# Editing an antibody against a YokE-like PH domain

The target is a YokE-like PH domain-containing protein from Bacillales.

Target sequence: MRNEQDALSLVRASLKEDEEVRQSLFGTVHLPFMSARRKRKGLLVATNQRLAFYTQQFGTETFEPYDYKEIDAVETRHHYAHGQQVVVQQDGQEQILSAIESANIFDCVNFIQQKI

Starting antibody Fv, numbered sequentially along each chain: VH: EVQLQESGPSLVKPSQTLSLTCSVTGDSDDVDSWSWIRKFPGNKLEYMGYISARGRIFYHPSLKSRISITRDTSKNQHYLQLSSVTTEDTATYYCANLVLQYWGEGTLVTVSA VL: DIVLTQSPATLSVTPGDSVSLSCRASQSVDIQLHWYQQKSHESPRLLIKYASYSASGIPSRFSGSGSGTDFTLSINSVETEDFGMYFCQQSRSFPFTFGGGTKLEIK

Structure prediction before any mutation:
Amino acid sequence: MRNEQDALSLVRASLKEDEEVRQSLFGTVHLPFMSARRKRKGLLVATNQRLAFYTQQFGTETFEPYDYKEIDAVETRHHYAHGQQVVVQQDGQEQILSAIESANIFDCVNFIQQKI
Amino acid sequence: EVQLQESGPSLVKPSQTLSLTCSVTGDSDDVDSWSWIRKFPGNKLEYMGYISARGRIFYHPSLKSRISITRDTSKNQHYLQLSSVTTEDTATYYCANLVLQYWGEGTLVTVSA
Amino acid sequence: DIVLTQSPATLSVTPGDSVSLSCRASQSVDIQLHWYQQKSHESPRLLIKYASYSASGIPSRFSGSGSGTDFTLSINSVETEDFGMYFCQQSRSFPFTFGGGTKLEIK
């Protein structure tokens, strides 16, 4: 997937029939893999029902949904070299979106904050 | 378009409990966390506390012994109670959402003998 | 508690002037600093969130900058409707706190 519009179209198949995307961010999703992290272009989507991280790159598709009640915190981090990251604290783990290309980072963070 | 409106008494006597209601109307489906803020004479604002979407309560430490924030989701209302008030609690009280995007009109509460 | 110090306390200007309002935090709030306008007998209105992101419906003459401890709200070409109080607010650490305000008034 090349851009946010393409990614939003692709993620629709993983969403529930009555699920509506309310906020989305396109960037680099950090995925756990063995003892390291893999980085894939993808989406953070916040729907009327839950949060999800979605990737489709290198022949691999991932969809990682998290109910809002499972999320402990959402924050932004400012990296000197990489700009803003969105970090979701879930079950003692961090779910990270970096290199964000979307302009609405703080609208998305505020939306999630109001759901958790 | 979320609309908030405070209601309650405008005059409270010292040592009594101040009780306010915030009524939420309009398209509020995406707003589940609610705050109380007060503005003292002299334009000093204080963030009193909030109730999160999951019902967690966060109070300003200076108020923790006297404050209660609750909600009734079936009525789309949330409430402020502040016990043992003094004249120093005289302020305009506002309800708002957590991120302070939507504010009520405010209600002046005077604490006087 | 994180203390926000706004300066100047009062700023007297003529419509058409461009002005800058300062907010300084006692410790880093990263970019979790927000600006509000409050006119007489009105509720506060969110102008700028996260230091530099304009809220919906806010005129483009309002802009924000800064990170860490030093923040600025800029108003290019002040209009008569802009006079009133301006407050900064941090959401980095609970309890969230407000600055003491800057009064923007007609010269």

No experiments stand behind these structures or binding outcomes; all are computed predictions.

## CDR-H1 and the target's C-terminal helix

The heavy-chain D32E + light-chain I31V variant is expected to bind more tightly than the starting design. Heavy-chain D32 forms a salt bridge with target K115. The longer glutamate keeps it, rests against K115 and adds a backbone hydrogen bond to target Q114, while nearby heavy-chain D30 gains its own bridge to K115. Light-chain residue 31 touches target F106 either way. The new contacts suggest that CDR-H1 drives the gain, though neither edit is tested alone. This variant becomes the parent sequence, the best so far and the basis for further edits.

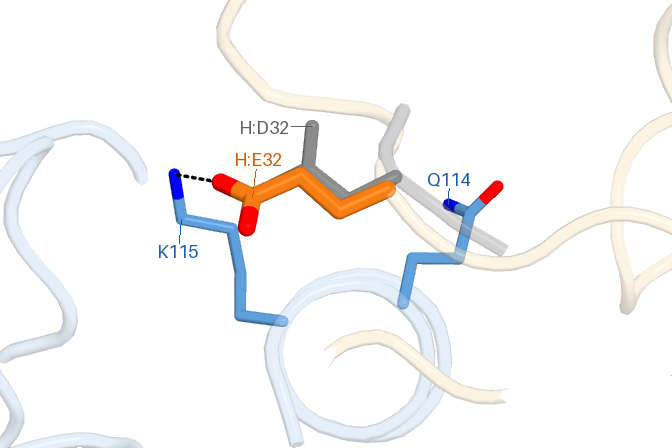
Heavy-chain D32E beside target Q114 and K115, with the old side chain gray, the new one orange and target residues blue. Each close-up shows one of several predicted models, with close polar atoms joined by dashes; the text goes by what most predictions agree on, which may be fewer bonds.

Applied to this binder, heavy-chain D30S + light-chain Y50N is predicted to be highly detrimental to binding. In the parent, D30 bridges target R22 and K115 and lies against F111, while Y50, in CDR-L2, touches target F106 and hydrogen-bonds to N110. Serine lacks the charge and asparagine lacks the ring, so either could be responsible. The variant has no reliable modelled pose and is dropped.

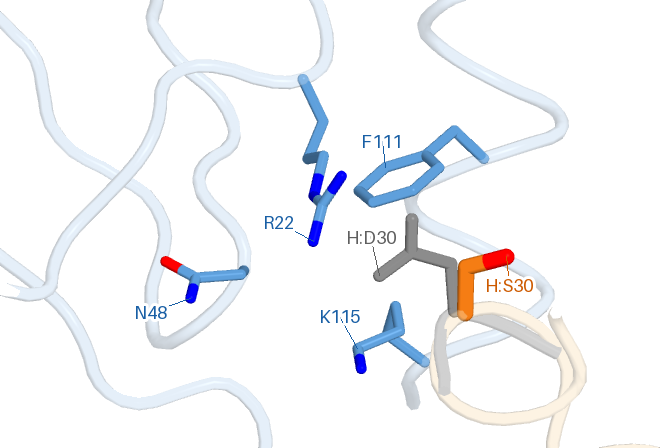
Heavy-chain D30S near target R22, F111 and K115.

On this prediction, heavy-chain D30Y + V99T would make binding much weaker. Tyrosine puts a bulky, neutral ring where an acid paired with positive charges. Threonine adds a hydroxyl where V99, in CDR-H3, nestles against target N110 and Q114. With no trustworthy pose, both explanations remain inferences, and the parent stands.

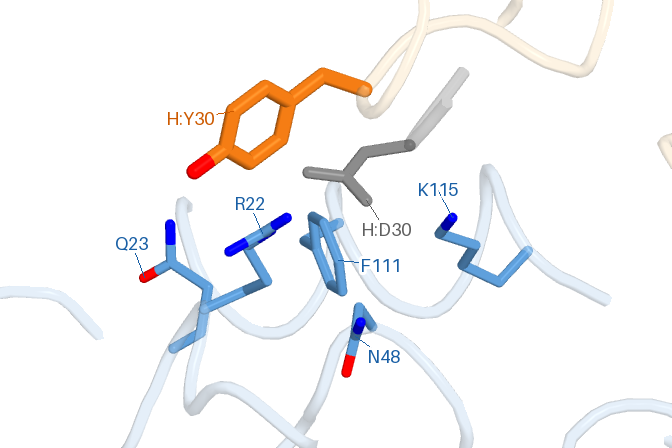
Heavy-chain D30Y near target R22, F111 and K115.

## CDR-H2 and the region around I116

Introducing heavy-chain A53V + R56Y is expected to lower binding sharply. A53 tucks against target K115 and I116, making a backbone hydrogen bond with the latter, whereas R56 only grazes target I71 and D72. A branched valine may not fit where the backbones come so close, but the variant's placement is too uncertain to tell. Neither edit is kept.

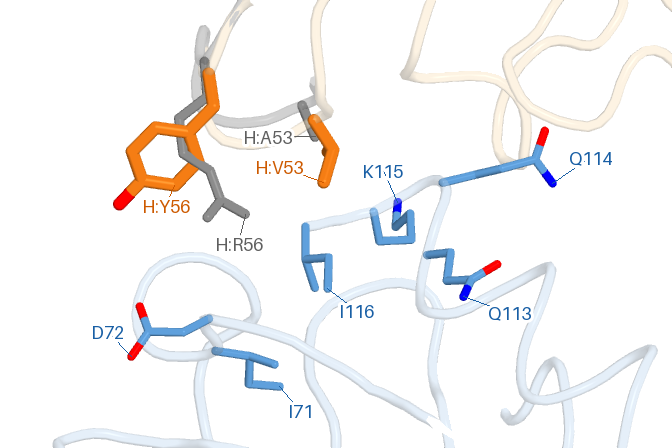
Heavy-chain A53V + R56Y laid onto the parent's pose, near target I71, D72, K115 and I116.

In our computational screen, heavy-chain E32G + S52I is predicted to weaken binding greatly. Glycine removes the salt bridge to target K115 and may loosen the backbone that bonds to Q114. Isoleucine adds bulk where S52 just brushes target I116. No convincing complex emerges, and the parent stays.

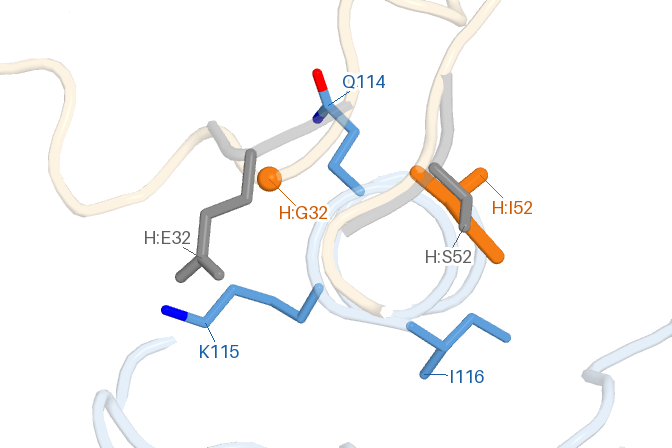
Heavy-chain E32G + S52I laid onto the parent's pose, near target Q114, K115 and I116.

With heavy-chain W34Y + R56K, predicted binding holds about steady. Neither tryptophan nor tyrosine at position 34 makes a lasting target contact, and lysine at 56 gives up only arginine's faint touch on target I71 and D72. Conservative swaps away from the main contacts seem tolerated, but these are not carried forward.

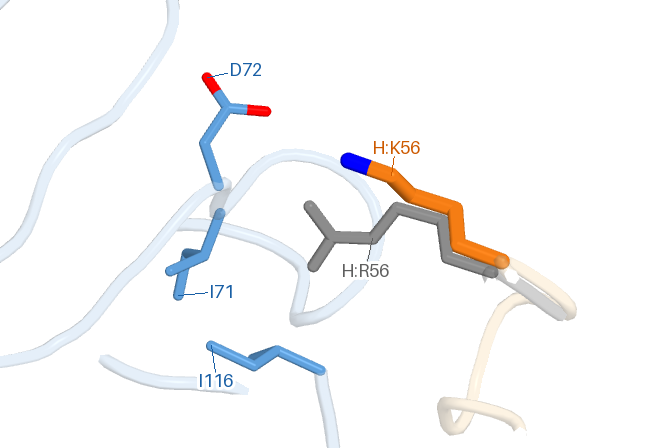
Heavy-chain R56K near target I71, D72 and I116.

The heavy-chain S33D + R54P variant is expected to bind far less tightly than the parent sequence. S33 hydrogen-bonds to the backbone of target Q114, where a negative aspartate may be a poor partner. R54 lies along target K69, hydrogen-bonds to the backbones of K69 and I71, and forms a salt bridge with D72. Proline has neither that reach nor those donors. The variant cannot be placed reliably and is set aside.

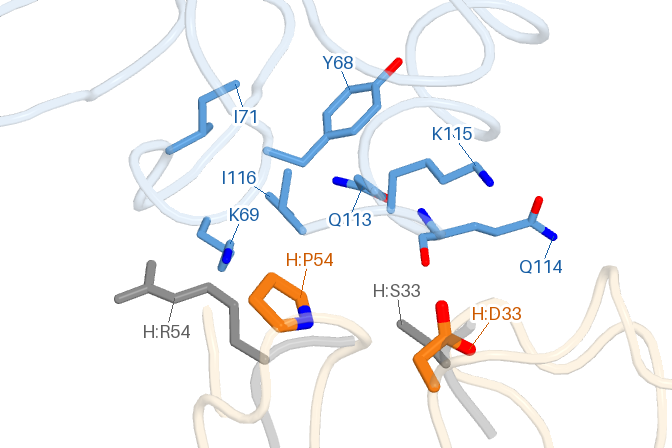
Heavy-chain S33D + R54P near target K69, I71 and Q114.

## The light chain at F106 and D107

Applied to this binder, light-chain K49F + Y50L is predicted to be very harmful to binding. K49, a framework residue, forms a salt bridge with target D107, which phenylalanine cannot replace. Leucine might still touch target F106, but it has no hydroxyl to offer N110. The pose becomes uncertain, plausibly because this patch needs polar partners as well as greasy ones, and the parent is retained.

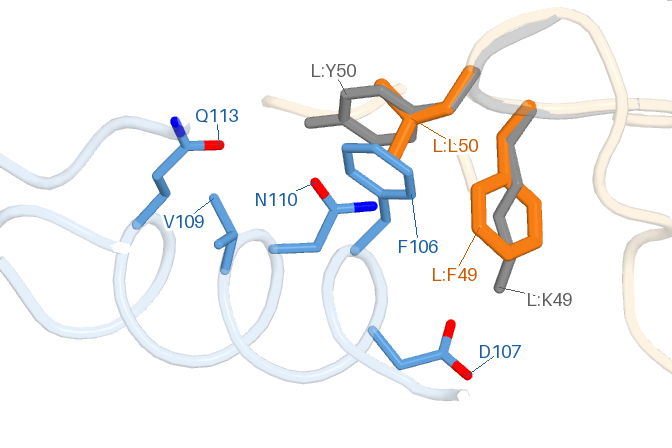
Light-chain K49F + Y50L laid onto the parent's pose, near target F106, D107 and N110.

## The acidic stretch of CDR-H1 and its neighbours

On this prediction, heavy-chain D30Y + E32T would make binding far weaker. Together the edits remove the acids that pair with target R22 and K115. Losing that charge complementarity is a likely explanation, although there is no dependable pose to confirm it. Both are discarded.

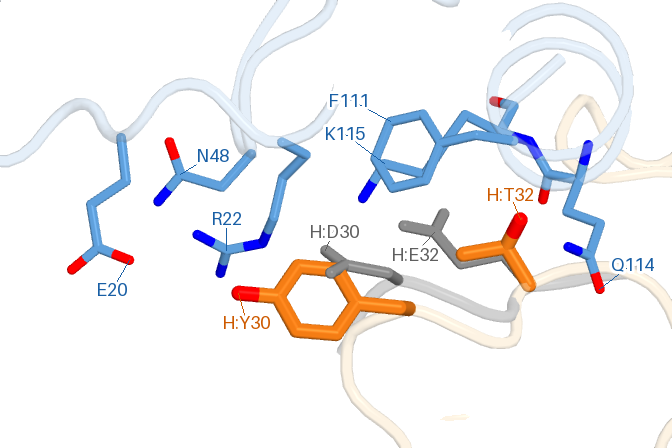
Heavy-chain D30Y + E32T laid onto the parent's pose, near target R22, Q114 and K115.

Introducing heavy-chain D30L + S52K is expected to lower binding steeply. Leucine resembles aspartate in shape and could suit target F111, but it cannot bridge R22 or K115. Lysine puts a long, charged chain where a small serine skims target I116. The model finds no settled arrangement, so the parent continues.

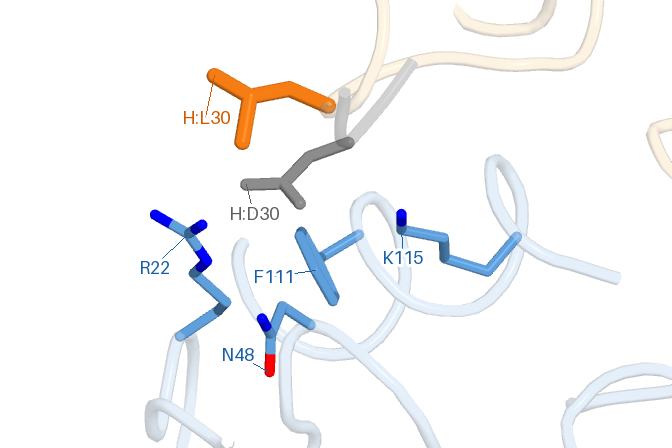
Heavy-chain D30L near target R22, F111 and K115.

In our computational screen, heavy-chain D29E + V31P is predicted to weaken binding severely. D29 has a backbone hydrogen bond with target K115, and V31 only lightly touches Q114. Glutamate is a mild change, but proline restricts the backbone and could distort the loop between D30 and E32. The uncertain pose leaves this unproven, and the pair is dropped.

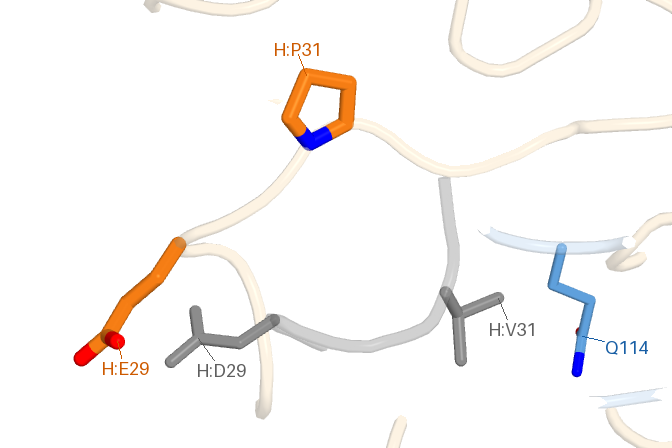
Heavy-chain D29E + V31P laid onto the parent's pose, near target Q114.

With heavy-chain A53E + light-chain Y50F, predicted binding worsens greatly. Glutamate brings bulk and charge into alanine's close fit against target K115 and I116. Phenylalanine keeps a ring for target F106 but lacks the hydroxyl for N110. Without a credible pose or a single-edit comparison, the cost cannot be pinned on either, and the parent remains.

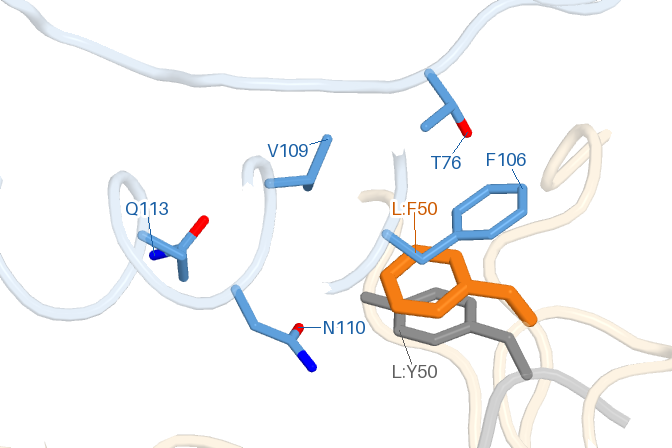
Light-chain Y50F near target F106, V109 and N110.

The heavy-chain D30Y + V31S variant is expected to bind much less tightly than the parent sequence. Again the acid facing target R22 and K115 is gone, this time alongside a residue that hardly meets Q114. That casts suspicion on D30Y, though V31 could matter for loop shape. The variant lacks a well-defined pose and is not kept.

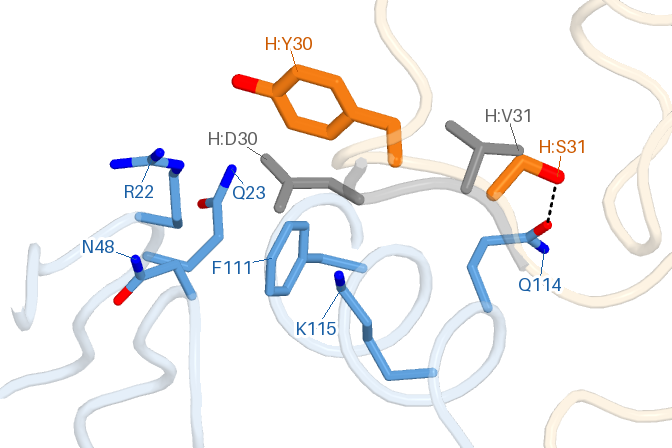
Heavy-chain D30Y + V31S near target R22, F111, Q114 and K115.

## The two flanks, K69 and F106

Applied to this binder, heavy-chain R54K + light-chain V31I is predicted to be beneficial for binding. Lysine still lies along target K69 and hydrogen-bonds to the I71 backbone, but it loses arginine's bond to the K69 backbone and the salt bridge with D72. Light-chain V31I restores the starting isoleucine, which also touches target F106. The contacts do not explain the gain, though they suggest the D72 bridge is dispensable. This variant becomes the parent sequence.

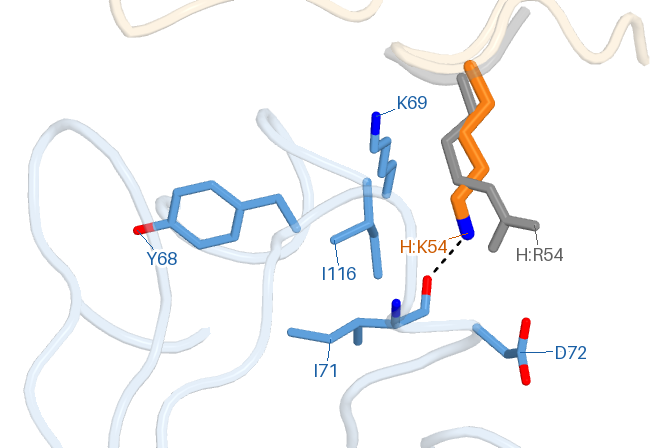
Heavy-chain R54K near target K69, I71 and D72.

On this prediction, heavy-chain D30Y + light-chain Y50D would make binding much weaker. D30's salt bridges to target R22 and K115 are again forfeited. Aspartate at light-chain 50 removes the ring beside target F106 and may be repelled by nearby D107. No reliable pose results, and the parent is unchanged.

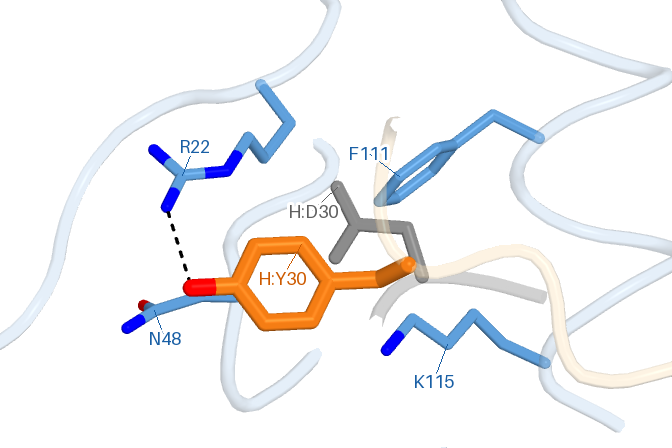
Heavy-chain D30Y near target R22, F111 and K115.

Introducing heavy-chain R56K + light-chain Q32K is expected to raise binding. Neither position holds a persistent target contact before or after, but light-chain Y50 now rests against target N110 as well as hydrogen-bonding to it, so the effect may be indirect. R56K appeared earlier in a neutral pair, which hints at a role for Q32K, in CDR-L1, but the partner edit and background differed. Both edits join the parent sequence.

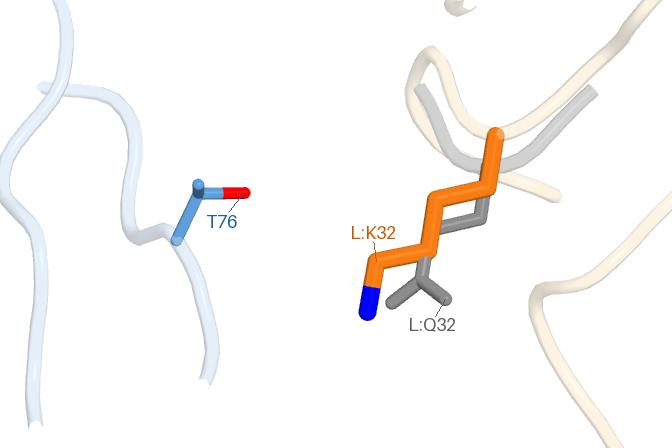
Light-chain Q32K near target T76.

In our computational screen, heavy-chain V31I + K54Y is predicted to weaken binding markedly. Isoleucine slightly enlarges a residue at the fringe of target Q114. Tyrosine replaces the flexible, positive side chain that follows target K69 to the I71 backbone, a job both arginine and lysine can do. A rigid ring may manage it poorly, but the pose is too doubtful to say. The parent stays.

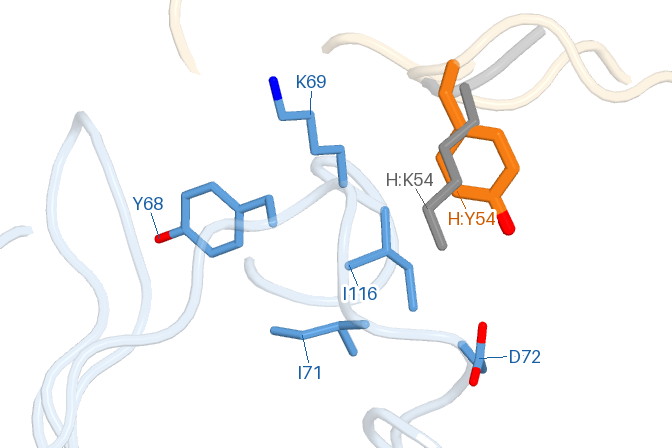
Heavy-chain K54Y near target K69, I71 and D72.

With heavy-chain S33G + light-chain K49V, predicted binding falls steeply. Glycine removes the side chain that touches target Q114 and hydrogen-bonds to its backbone, and valine cannot form a salt bridge with target D107. Either loss could explain why no clear pose is found, and neither edit is adopted.

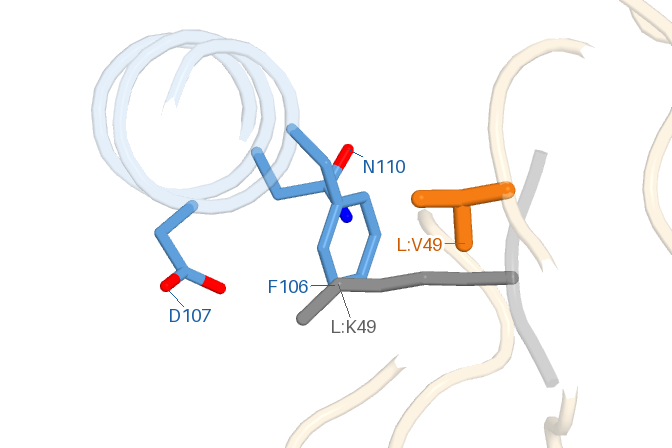
Light-chain K49V near target F106, D107 and N110.

## What this target wants from a binder

The best design carries heavy-chain D32E + R54K + R56K and light-chain Q32K. It is predicted to bind far better than the starting antibody, with moderate confidence in the modelled interface.

Final sequence: VH: EVQLQESGPSLVKPSQTLSLTCSVTGDSDDVESWSWIRKFPGNKLEYMGYISAKGKIFYHPSLKSRISITRDTSKNQHYLQLSSVTTEDTATYYCANLVLQYWGEGTLVTVSA VL: DIVLTQSPATLSVTPGDSVSLSCRASQSVDIKLHWYQQKSHESPRLLIKYASYSASGIPSRFSGSGSGTDFTLSINSVETEDFGMYFCQQSRSFPFTFGGGTKLEIK

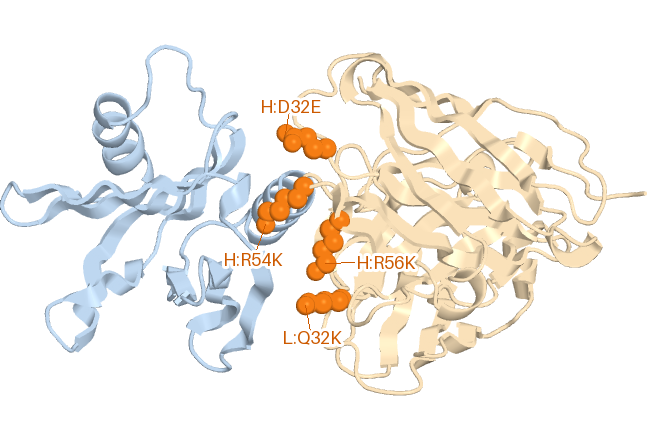
The final complex, with the target pale blue, the binder pale orange and side chains that differ from the start as orange spheres.

The predictions favor a binder that grips the target's C-terminal helix with both chains. On the heavy chain, they favor acids at 30 and 32 facing target R22 and K115, a small hydrogen-bonding serine at 33 for Q114, and a compact alanine at 53 against K115 and I116. Position 54 suits a long, positive side chain that reaches the target's I71 backbone. Heavy-chain D29 adds a backbone bond to K115, and N97, L98 and V99 cover target N110, Q113 and Q114, though their preferences are largely unexplored.

On the light chain, the predictions favor lysine at 49 for target D107 and tyrosine at 50, offering a ring to F106 and a hydrogen bond to N110. Light-chain I31 and Y53 complete the nonpolar cover over F106.

Because every edit comes in a pair, these preferences are inferences. The predictions argue against neutralizing the acids at heavy-chain 30 and 32, adding bulk at heavy-chain 52 or 53, putting proline in the contact loops, or replacing light-chain K49 or Y50. They favor modest edits that preserve the chemistry of the main contacts.